Interviewer: The target is a PASTA domain-containing protein from Actinomycetes, possibly a single domain of it: MTSQAGGSTQLHSNDPATKVGAFYLDALAEQGWTTTSKYQGQHSTNVVAKRGREGVTVQVSPSGSGSSISVTTYPVP

The starting binder is an antibody Fv: VH: DVQLQESGPSLVKPSQTLSLTCSVTGDSITNGYWSWIRKFPGNRLEYMGFVDLNGETVYNPSLKSRISITRDTSKNQYYLDLNSVTTEDTATYYCANRLGTYWGQGTLVTVSA VL: DIVLTQSPATLSVTPGNSVSLSCRASQSIELDLHWYQQKSHESPRLLIKYASVSLSGIPSRFSGSGSGTDFTLSINSVETEDFGMYFCQQRENDLYTFGGGTKLEIK

This is the structural model for those sequences.
Amino acid sequence: MTSQAGGSTQLHSNDPATKVGAFYLDALAEQGWTTTSKYQGQHSTNVVAKRGREGVTVQVSPSGSGSSISVTTYPVP
Amino acid sequence: DVQLQESGPSLVKPSQTLSLTCSVTGDSITNGYWSWIRKFPGNRLEYMGFVDLNGETVYNPSLKSRISITRDTSKNQYYLDLNSVTTEDTATYYCANRLGTYWGQGTLVTVSA
Amino acid sequence: DIVLTQSPATLSVTPGNSVSLSCRASQSIELDLHWYQQKSHESPRLLIKYASVSLSGIPSRFSGSGSGTDFTLSINSVETEDFGMYFCQQRENDLYTFGGGTKLEIK
Repeated sequence: MTSQAGGSTQLHSNDPATKVGAFYLDALAEQGWTTTSKYQGQHSTNVVAKRGREGVTVQVSPSGSGSSISVTTYPVP
Repeated sequence: DVQLQESGPSLVKPSQTLSLTCSVTGDSITNGYWSWIRKFPGNRLEYMGFVDLNGETVYNPSLKSRISITRDTSKNQYYLDLNSVTTEDTATYYCANRLGTYWGQGTLVTVSA
Repeated sequence: DIVLTQSPATLSVTPGNSVSLSCRASQSIELDLHWYQQKSHESPRLLIKYASVSLSGIPSRFSGSGSGTDFTLSINSVETEDFGMYFCQQRENDLYTFGGGTKLEIK
């Protein structure tokens, strides 16, 4: 088991938030993450998922001419 | 490029087990989620279930006591077993990835005495 | 569980005209609605994911809209190659249910 205090990464995309949100939902599912909570609207996507004892939260929102993505990882019980 | 192909018998007798194979090329089945879907006469689609990256399965509750989805990673194949079939199980059976971007050609299975 | 109701069951259209196909969910599925086309003797083809996101290679005349419980697939200027079955699918839970389909046919 890897001990992790958590991490956060901020990313940017030139694509609209709905397209970026769709990408992350598909990518997380394909990598074995189980979605535990999500919101997907026309302007934002928020996904909470777990994989074993790892947790991740992805937030996608509009930013300038594209989208801002926040990816936060943390241990879960 | 990922390709899926169904194989198995086209005719099965009532009360027998319907067994199908999906052969996957172009990627390892350990890298994805793999589904079985069927289309009945009359154009109704039914999602039967999938096997995940770890070999764990999720089944449609309507089939829960009769369905088994398994895989053989060394052959890069996954399988459908549907027990105790009736004529109502006559359908075209498809293998597909979970996201629905790759599909096999489909194979018609008729359940008839 | 989540039921998807597609209407109309059959839509007759003259090529060149535009149509809208409806899919309604029994409870909110946010944007987790996906559209497939299936022509005779072919496998289903995913057209639109997450209500409005077109897959690569899908003609621009296809577009999706809606959220929550009410979703629409629009086909502007229907072409003869577009006739066939259209299905909506939800992925909100692991059951991945399909709607009953809409048959698009020549008028």

Where do they meet?

Designer: The site spans a helical stretch of the target, including Asp26 and Glu30, and a strand carrying Lys38 to Gln40. HC and LC denote the binder's heavy and light chains, each numbered sequentially. All structures and binding effects here are computed, not measured.

Interviewer: What does the opening round, LC E30D, do?

Designer: Computed binding stays about level, so glutamate remains. LC Glu30 hydrogen-bonds to the backbone of target Gln40, while the shorter aspartate only grazes that strand, at little apparent cost.

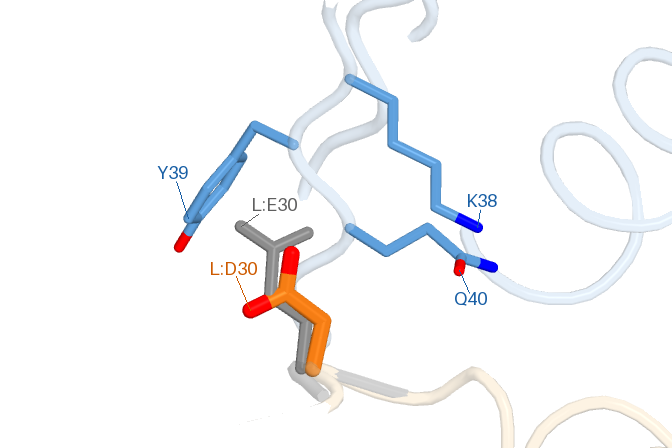
LC E30D is shown with the old side chain gray, the new one orange, and target Lys38, Tyr39 and Gln40 blue. Each close-up shows one of several predicted models, with close polar atoms joined by dashes; the text counts only contacts that most of the models share.

Interviewer: And HC N54Q?

Designer: The modelled interaction gets stronger, making this the best design so far. Neither amide steadily contacts the target. LC Glu30 gains packing against target Gln40, but local contacts don't explain the improvement.

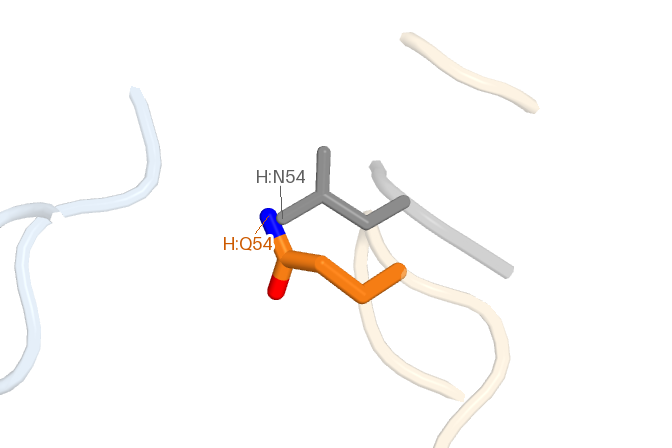
HC N54Q is shown with no target residue close enough to draw.

Interviewer: What about LC K49Y, in the framework?

Designer: Computed binding drops sharply, and lysine stays. LC Lys49 forms a salt bridge with target Asp26, whereas the tyrosine variant cannot be placed reliably. A neutral ring probably cannot replace that charge pairing.

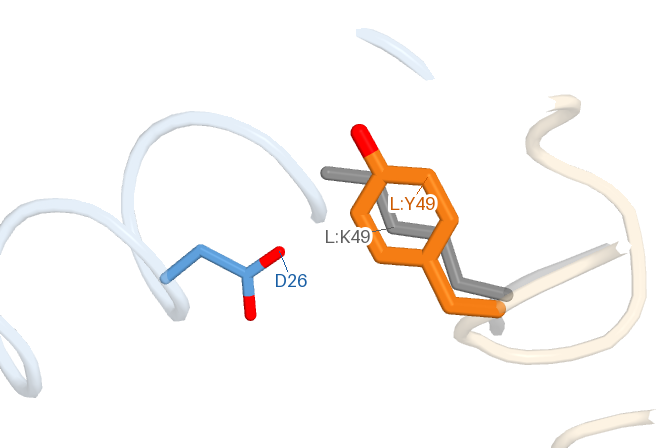
LC K49Y is laid onto the earlier design's pose beside target Asp26.

Interviewer: How does LC E30S fare?

Designer: It weakens the modelled interaction and is dropped. Glutamate lies against target Tyr39 and Gln40 and bonds to the latter's backbone. Serine merely brushes Gln40, and LC Tyr50 loses its contact there too. Serine may lack the reach or charge this position needs.

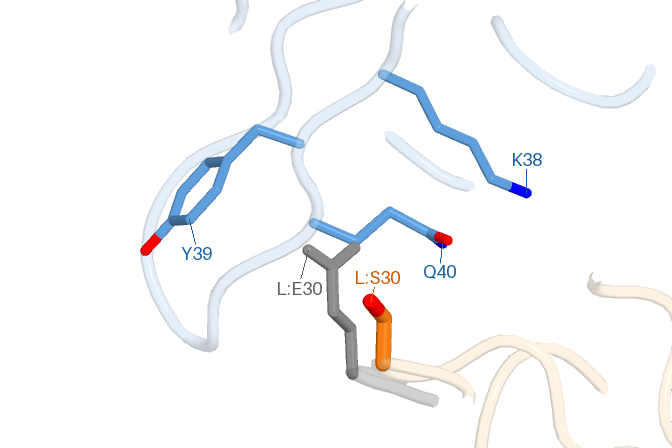
LC E30S appears with target Lys38, Tyr39 and Gln40.

Interviewer: Suppose LC E30Y, D32Q and R91Y come together?

Designer: Computed binding goes far down, so none is kept. The original residues supply, respectively, the bond to target Gln40, a salt bridge to target Lys38, and a glancing contact with that lysine. The variant has no dependable pose. Losing acids near Lys38 is a plausible cause, but no substitution is isolated.

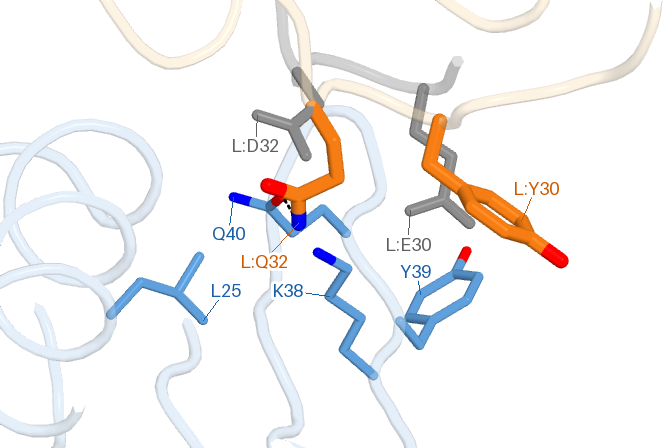
LC E30Y and D32Q appear with target Leu25, Lys38, Tyr39 and Gln40.

Interviewer: What happens with LC Y50F, in CDR-L2?

Designer: The modelled interaction becomes much weaker, and tyrosine stays. LC Tyr50 rests against target Ala22, Leu25, Asp26 and Gln40 and hydrogen-bonds to Asp26. Phenylalanine lacks only the hydroxyl, yet leaves the pose uncertain, suggesting that this bond anchors the ring.

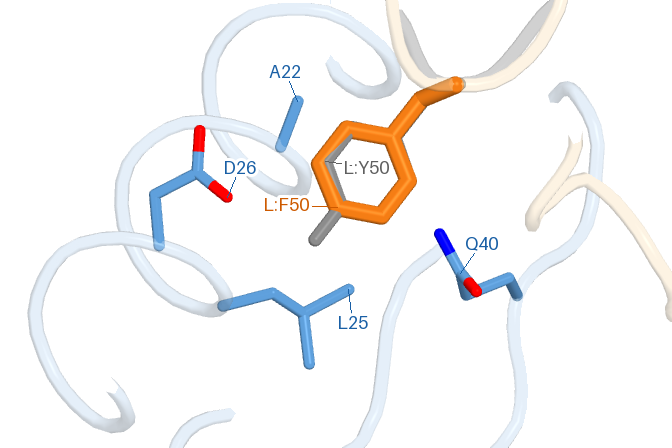
LC Y50F appears with target Ala22, Leu25, Asp26 and Gln40.

Interviewer: And LC L31F, in CDR-L1?

Designer: Computed binding goes down, so leucine remains. Both side chains meet target Gln40, Gly41 and Gln42, but LC Tyr50 loses target Gln40 and LC Val53 loses target Lys19. The bulkier ring may nudge the neighboring loop away.

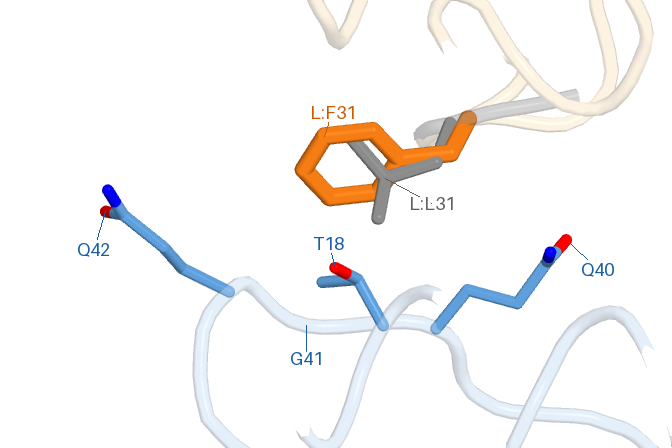
LC L31F appears with target Thr18, Gln40, Gly41 and Gln42.

Interviewer: What comes of HC Y33S, in CDR-H1?

Designer: Computed binding goes up, and serine joins the best design so far. Tyrosine leans on target Gly32, while serine has no lasting contact. Removing bulk might let the loop settle, though the contacts alone don't explain the gain.

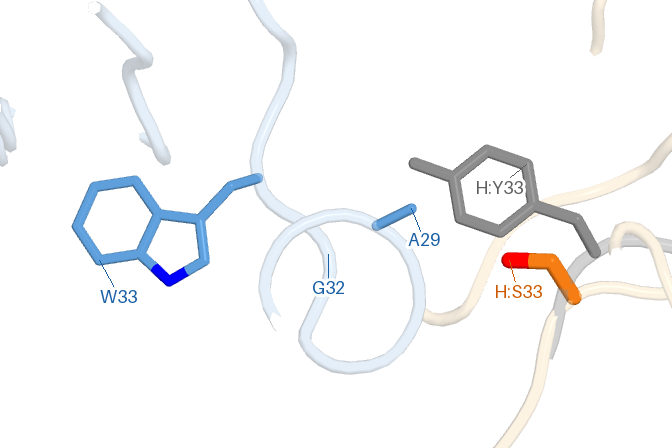
HC Y33S appears with target Ala29, Gly32 and Trp33.

Interviewer: Next door, what does HC G32K do?

Designer: The modelled interaction is essentially unchanged, and glycine stays. Neither residue engages the target steadily, so the added charge seems to find no partner.

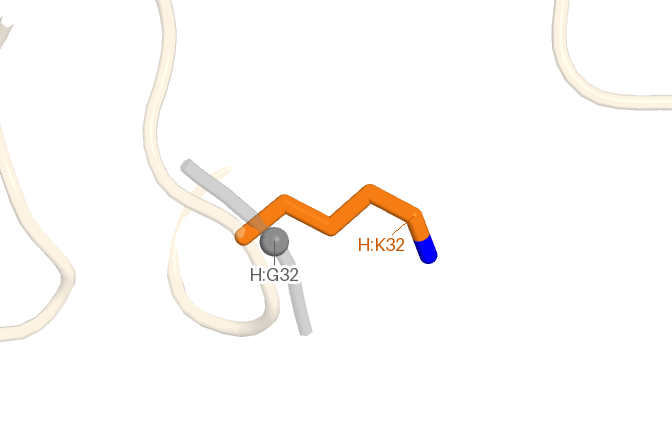
HC G32K is shown with no target residue within drawing range.

Interviewer: And HC N31S?

Designer: Computed binding holds steady, so asparagine remains. Both small polar side chains only skim target Glu30, which suggests that neither contributes much.

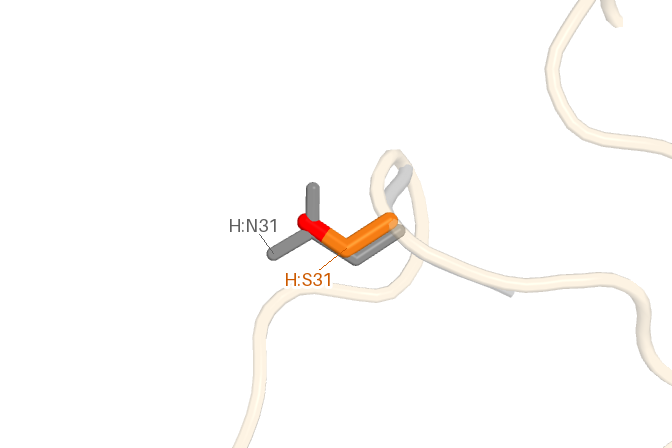
HC N31S is shown with no target residue near enough to include.

Interviewer: How about HC L53P with LC E30D and V53I?

Designer: The modelled interaction strengthens, and all three enter the best design so far. HC Pro53 keeps leucine's contacts with target Glu30 and Gln31. LC Asp30 retains the bond to the target's Gln40 backbone but loses Tyr39. LC Ile53 trades valine's packing against target Lys19 for faint contacts with Thr18, Lys19 and Ala22.

New hydrogen bonds appear in CDR-H1: the HC Asn31 backbone reaches target Gln31, and HC Ser33 bonds to the target's Glu30 backbone through both its own backbone and its hydroxyl. Rigid proline may help seat the heavy chain at the helix end, but the credit belongs to the combination.

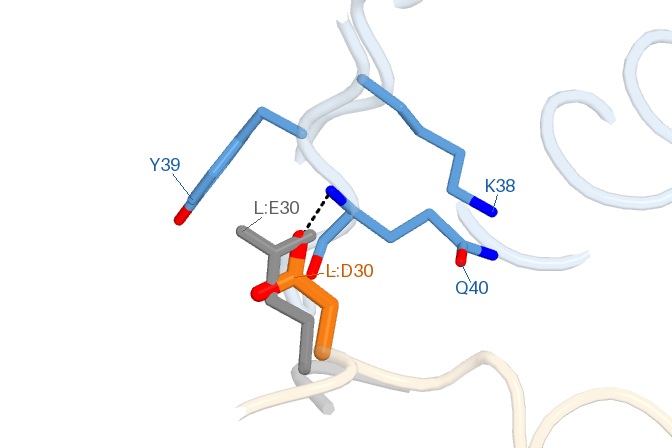
LC E30D appears with target Lys38, Tyr39 and Gln40.

Interviewer: What follows from HC G32T and S33N with LC D32T?

Designer: Computed binding falls steeply, and the set is discarded. HC Thr32 gains a bond to the target's Glu30 backbone, but HC Asn33 swaps serine's bonds there for one to Ala29. HC Asn31 and Arg98 lose their bonds to target Gln31 and Ala29, and LC Thr32 gives up the salt bridge to target Lys38. Either chain could be responsible.

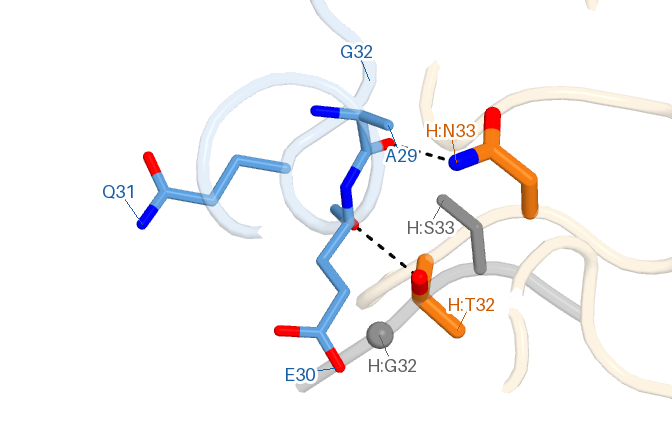
HC S33N and G32T appear with target Ala29, Glu30, Gln31 and Gly32.

Interviewer: And HC S33Y and P53L with LC D32S?

Designer: The modelled interaction is far weaker, so none carries forward. HC Tyr33 bonds to the target backbone at Ala29 instead of Glu30, and HC Leu53 keeps only target Gln31. The HC Asn31 and Arg98 bonds vanish again, as does the bridge from LC position 32 to target Lys38. These shared losses may explain both rounds, without singling out a substitution.

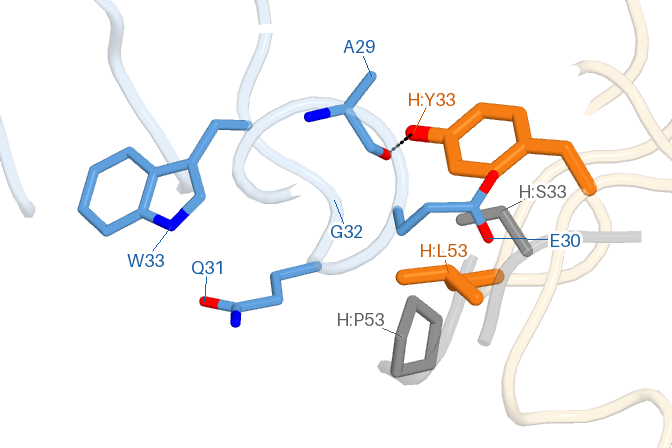
HC S33Y and P53L appear with target Ala29 through Trp33.

Interviewer: What does LC Y50V do?

Designer: Computed binding plunges, and tyrosine is retained. No trustworthy pose emerges. Valine is probably too short to span the target's helix and Gln40, and its side chain cannot hydrogen-bond to target Asp26.

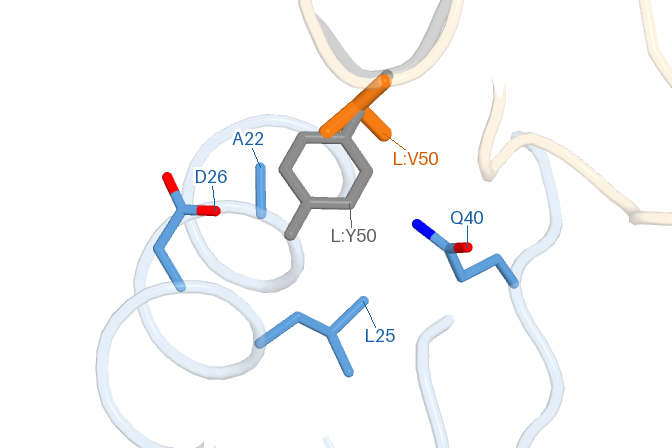
LC Y50V is laid onto the earlier design's pose with target Ala22, Leu25, Asp26 and Gln40.

Interviewer: How does HC G32D turn out?

Designer: The modelled interaction weakens, so glycine stays. Glycine scarcely meets target Glu30, whereas aspartate puts a negative charge against it, and HC Ser33 and Leu99 lose their packing there. Repulsion is a likely reason, since lysine is tolerated here in an earlier design.

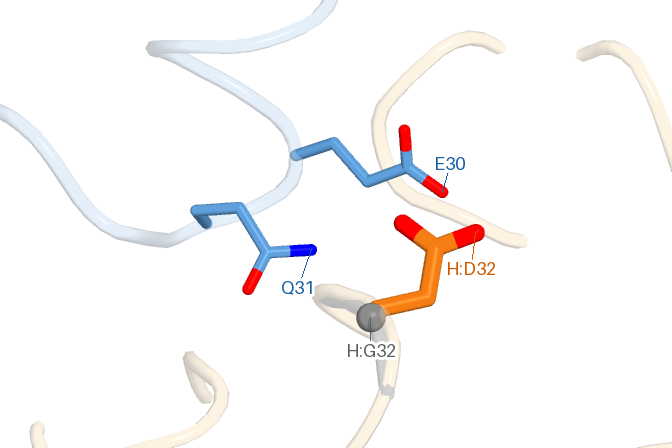
HC G32D appears with target Glu30 and Gln31.

Interviewer: What about HC S33N with LC L31H and Y50K?

Designer: Computed binding goes down heavily, and all three are dropped. The complex is too uncertain to assign new contacts. The replaced serine bonds to target Glu30, the leucine touches target Gln40, and the tyrosine holds target Asp26. Losing LC Tyr50 could suffice, judging by its single substitutions, but this round cannot separate them.

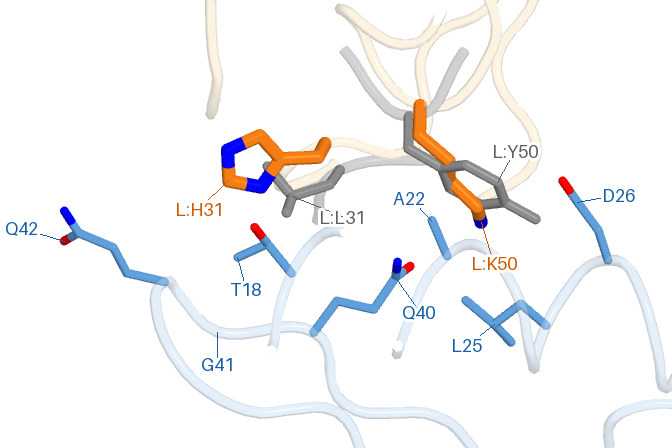
LC Y50K and L31H appear with target residues including Ala22, Leu25, Asp26 and Gln40.

Interviewer: And HC D52T, in CDR-H2?

Designer: The modelled interaction hardly shifts, so aspartate remains. Both residues sit against target Gly32. HC Gln54 gains a bond to target Gln31 as HC Asn31 loses one, and HC Ser33 exchanges packing against target Glu30 for a bond to Ala29. Gains and losses may cancel.

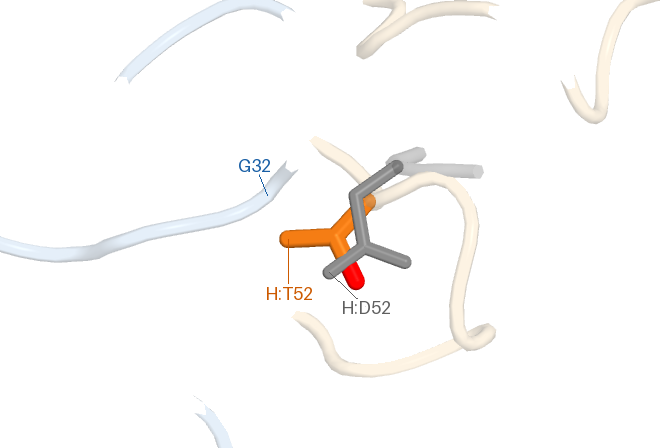
HC D52T appears with target Gly32.

Interviewer: What does LC R91M do, in CDR-L3?

Designer: Computed binding declines, and arginine stays. It lightly contacts target Asp26 and Lys38, while methionine makes no persistent contact, and HC Ser33 loses packing against target Glu30. Positive charge near Asp26 may help more than such slight contact suggests.

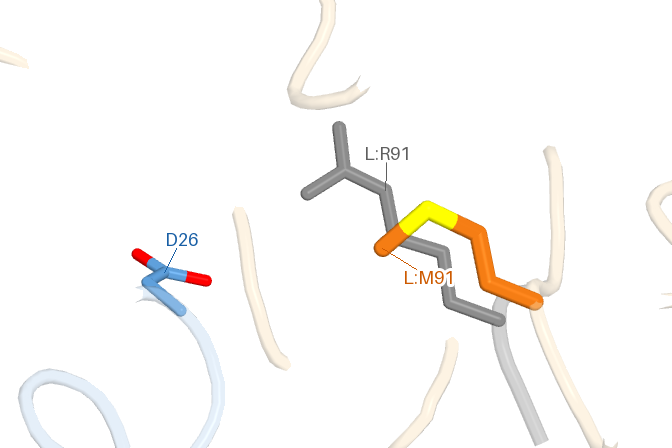
LC R91M appears with target Asp26.

Interviewer: Which design is best overall?

Designer: The one carrying HC Y33S, L53P and N54Q with LC E30D and V53I. Its computed binding is far above the starting design's, and its interface, where HC Gln54 now meets target Arg51, is confidently predicted: VH: DVQLQESGPSLVKPSQTLSLTCSVTGDSITNGSWSWIRKFPGNRLEYMGFVDPQGETVYNPSLKSRISITRDTSKNQYYLDLNSVTTEDTATYYCANRLGTYWGQGTLVTVSA VL: DIVLTQSPATLSVTPGNSVSLSCRASQSIDLDLHWYQQKSHESPRLLIKYASISLSGIPSRFSGSGSGTDFTLSINSVETEDFGMYFCQQRENDLYTFGGGTKLEIK

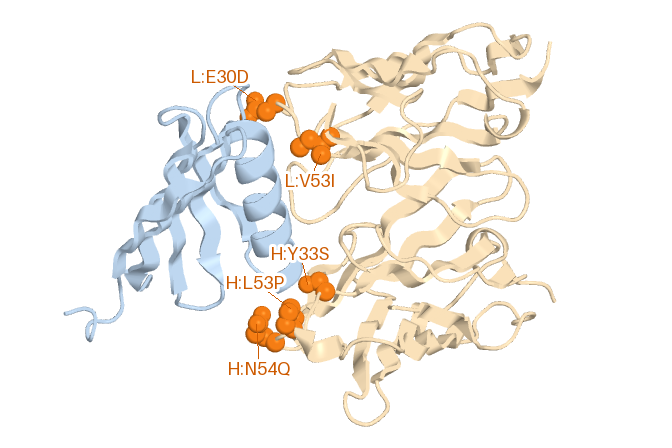
The whole final complex shows the target in pale blue, the binder in pale orange, and side chains that differ from the start as orange spheres.

Interviewer: So what does this target want from a binder?

Designer: At target Asp26, the predictions favor a positive LC Lys49 and LC Tyr50 complete with its hydroxyl, with LC Arg91 nearby. Target Lys38 pairs with the acidic LC Asp32 and Glu92, although the former changes only in combinations and the latter is untested. Target Gln40 is best served by an acid at LC position 30 and by leucine rather than phenylalanine at 31.

At the target's helix end, they favor a small HC Ser33 bonding to the backbone, in a design that also has HC Pro53, a bond from HC Arg98 to target Ala29, and HC Leu99 against target Asp26 and Glu30. They argue against placing an acid at HC position 32, beside target Glu30, and most clearly against removing the partners of target Asp26.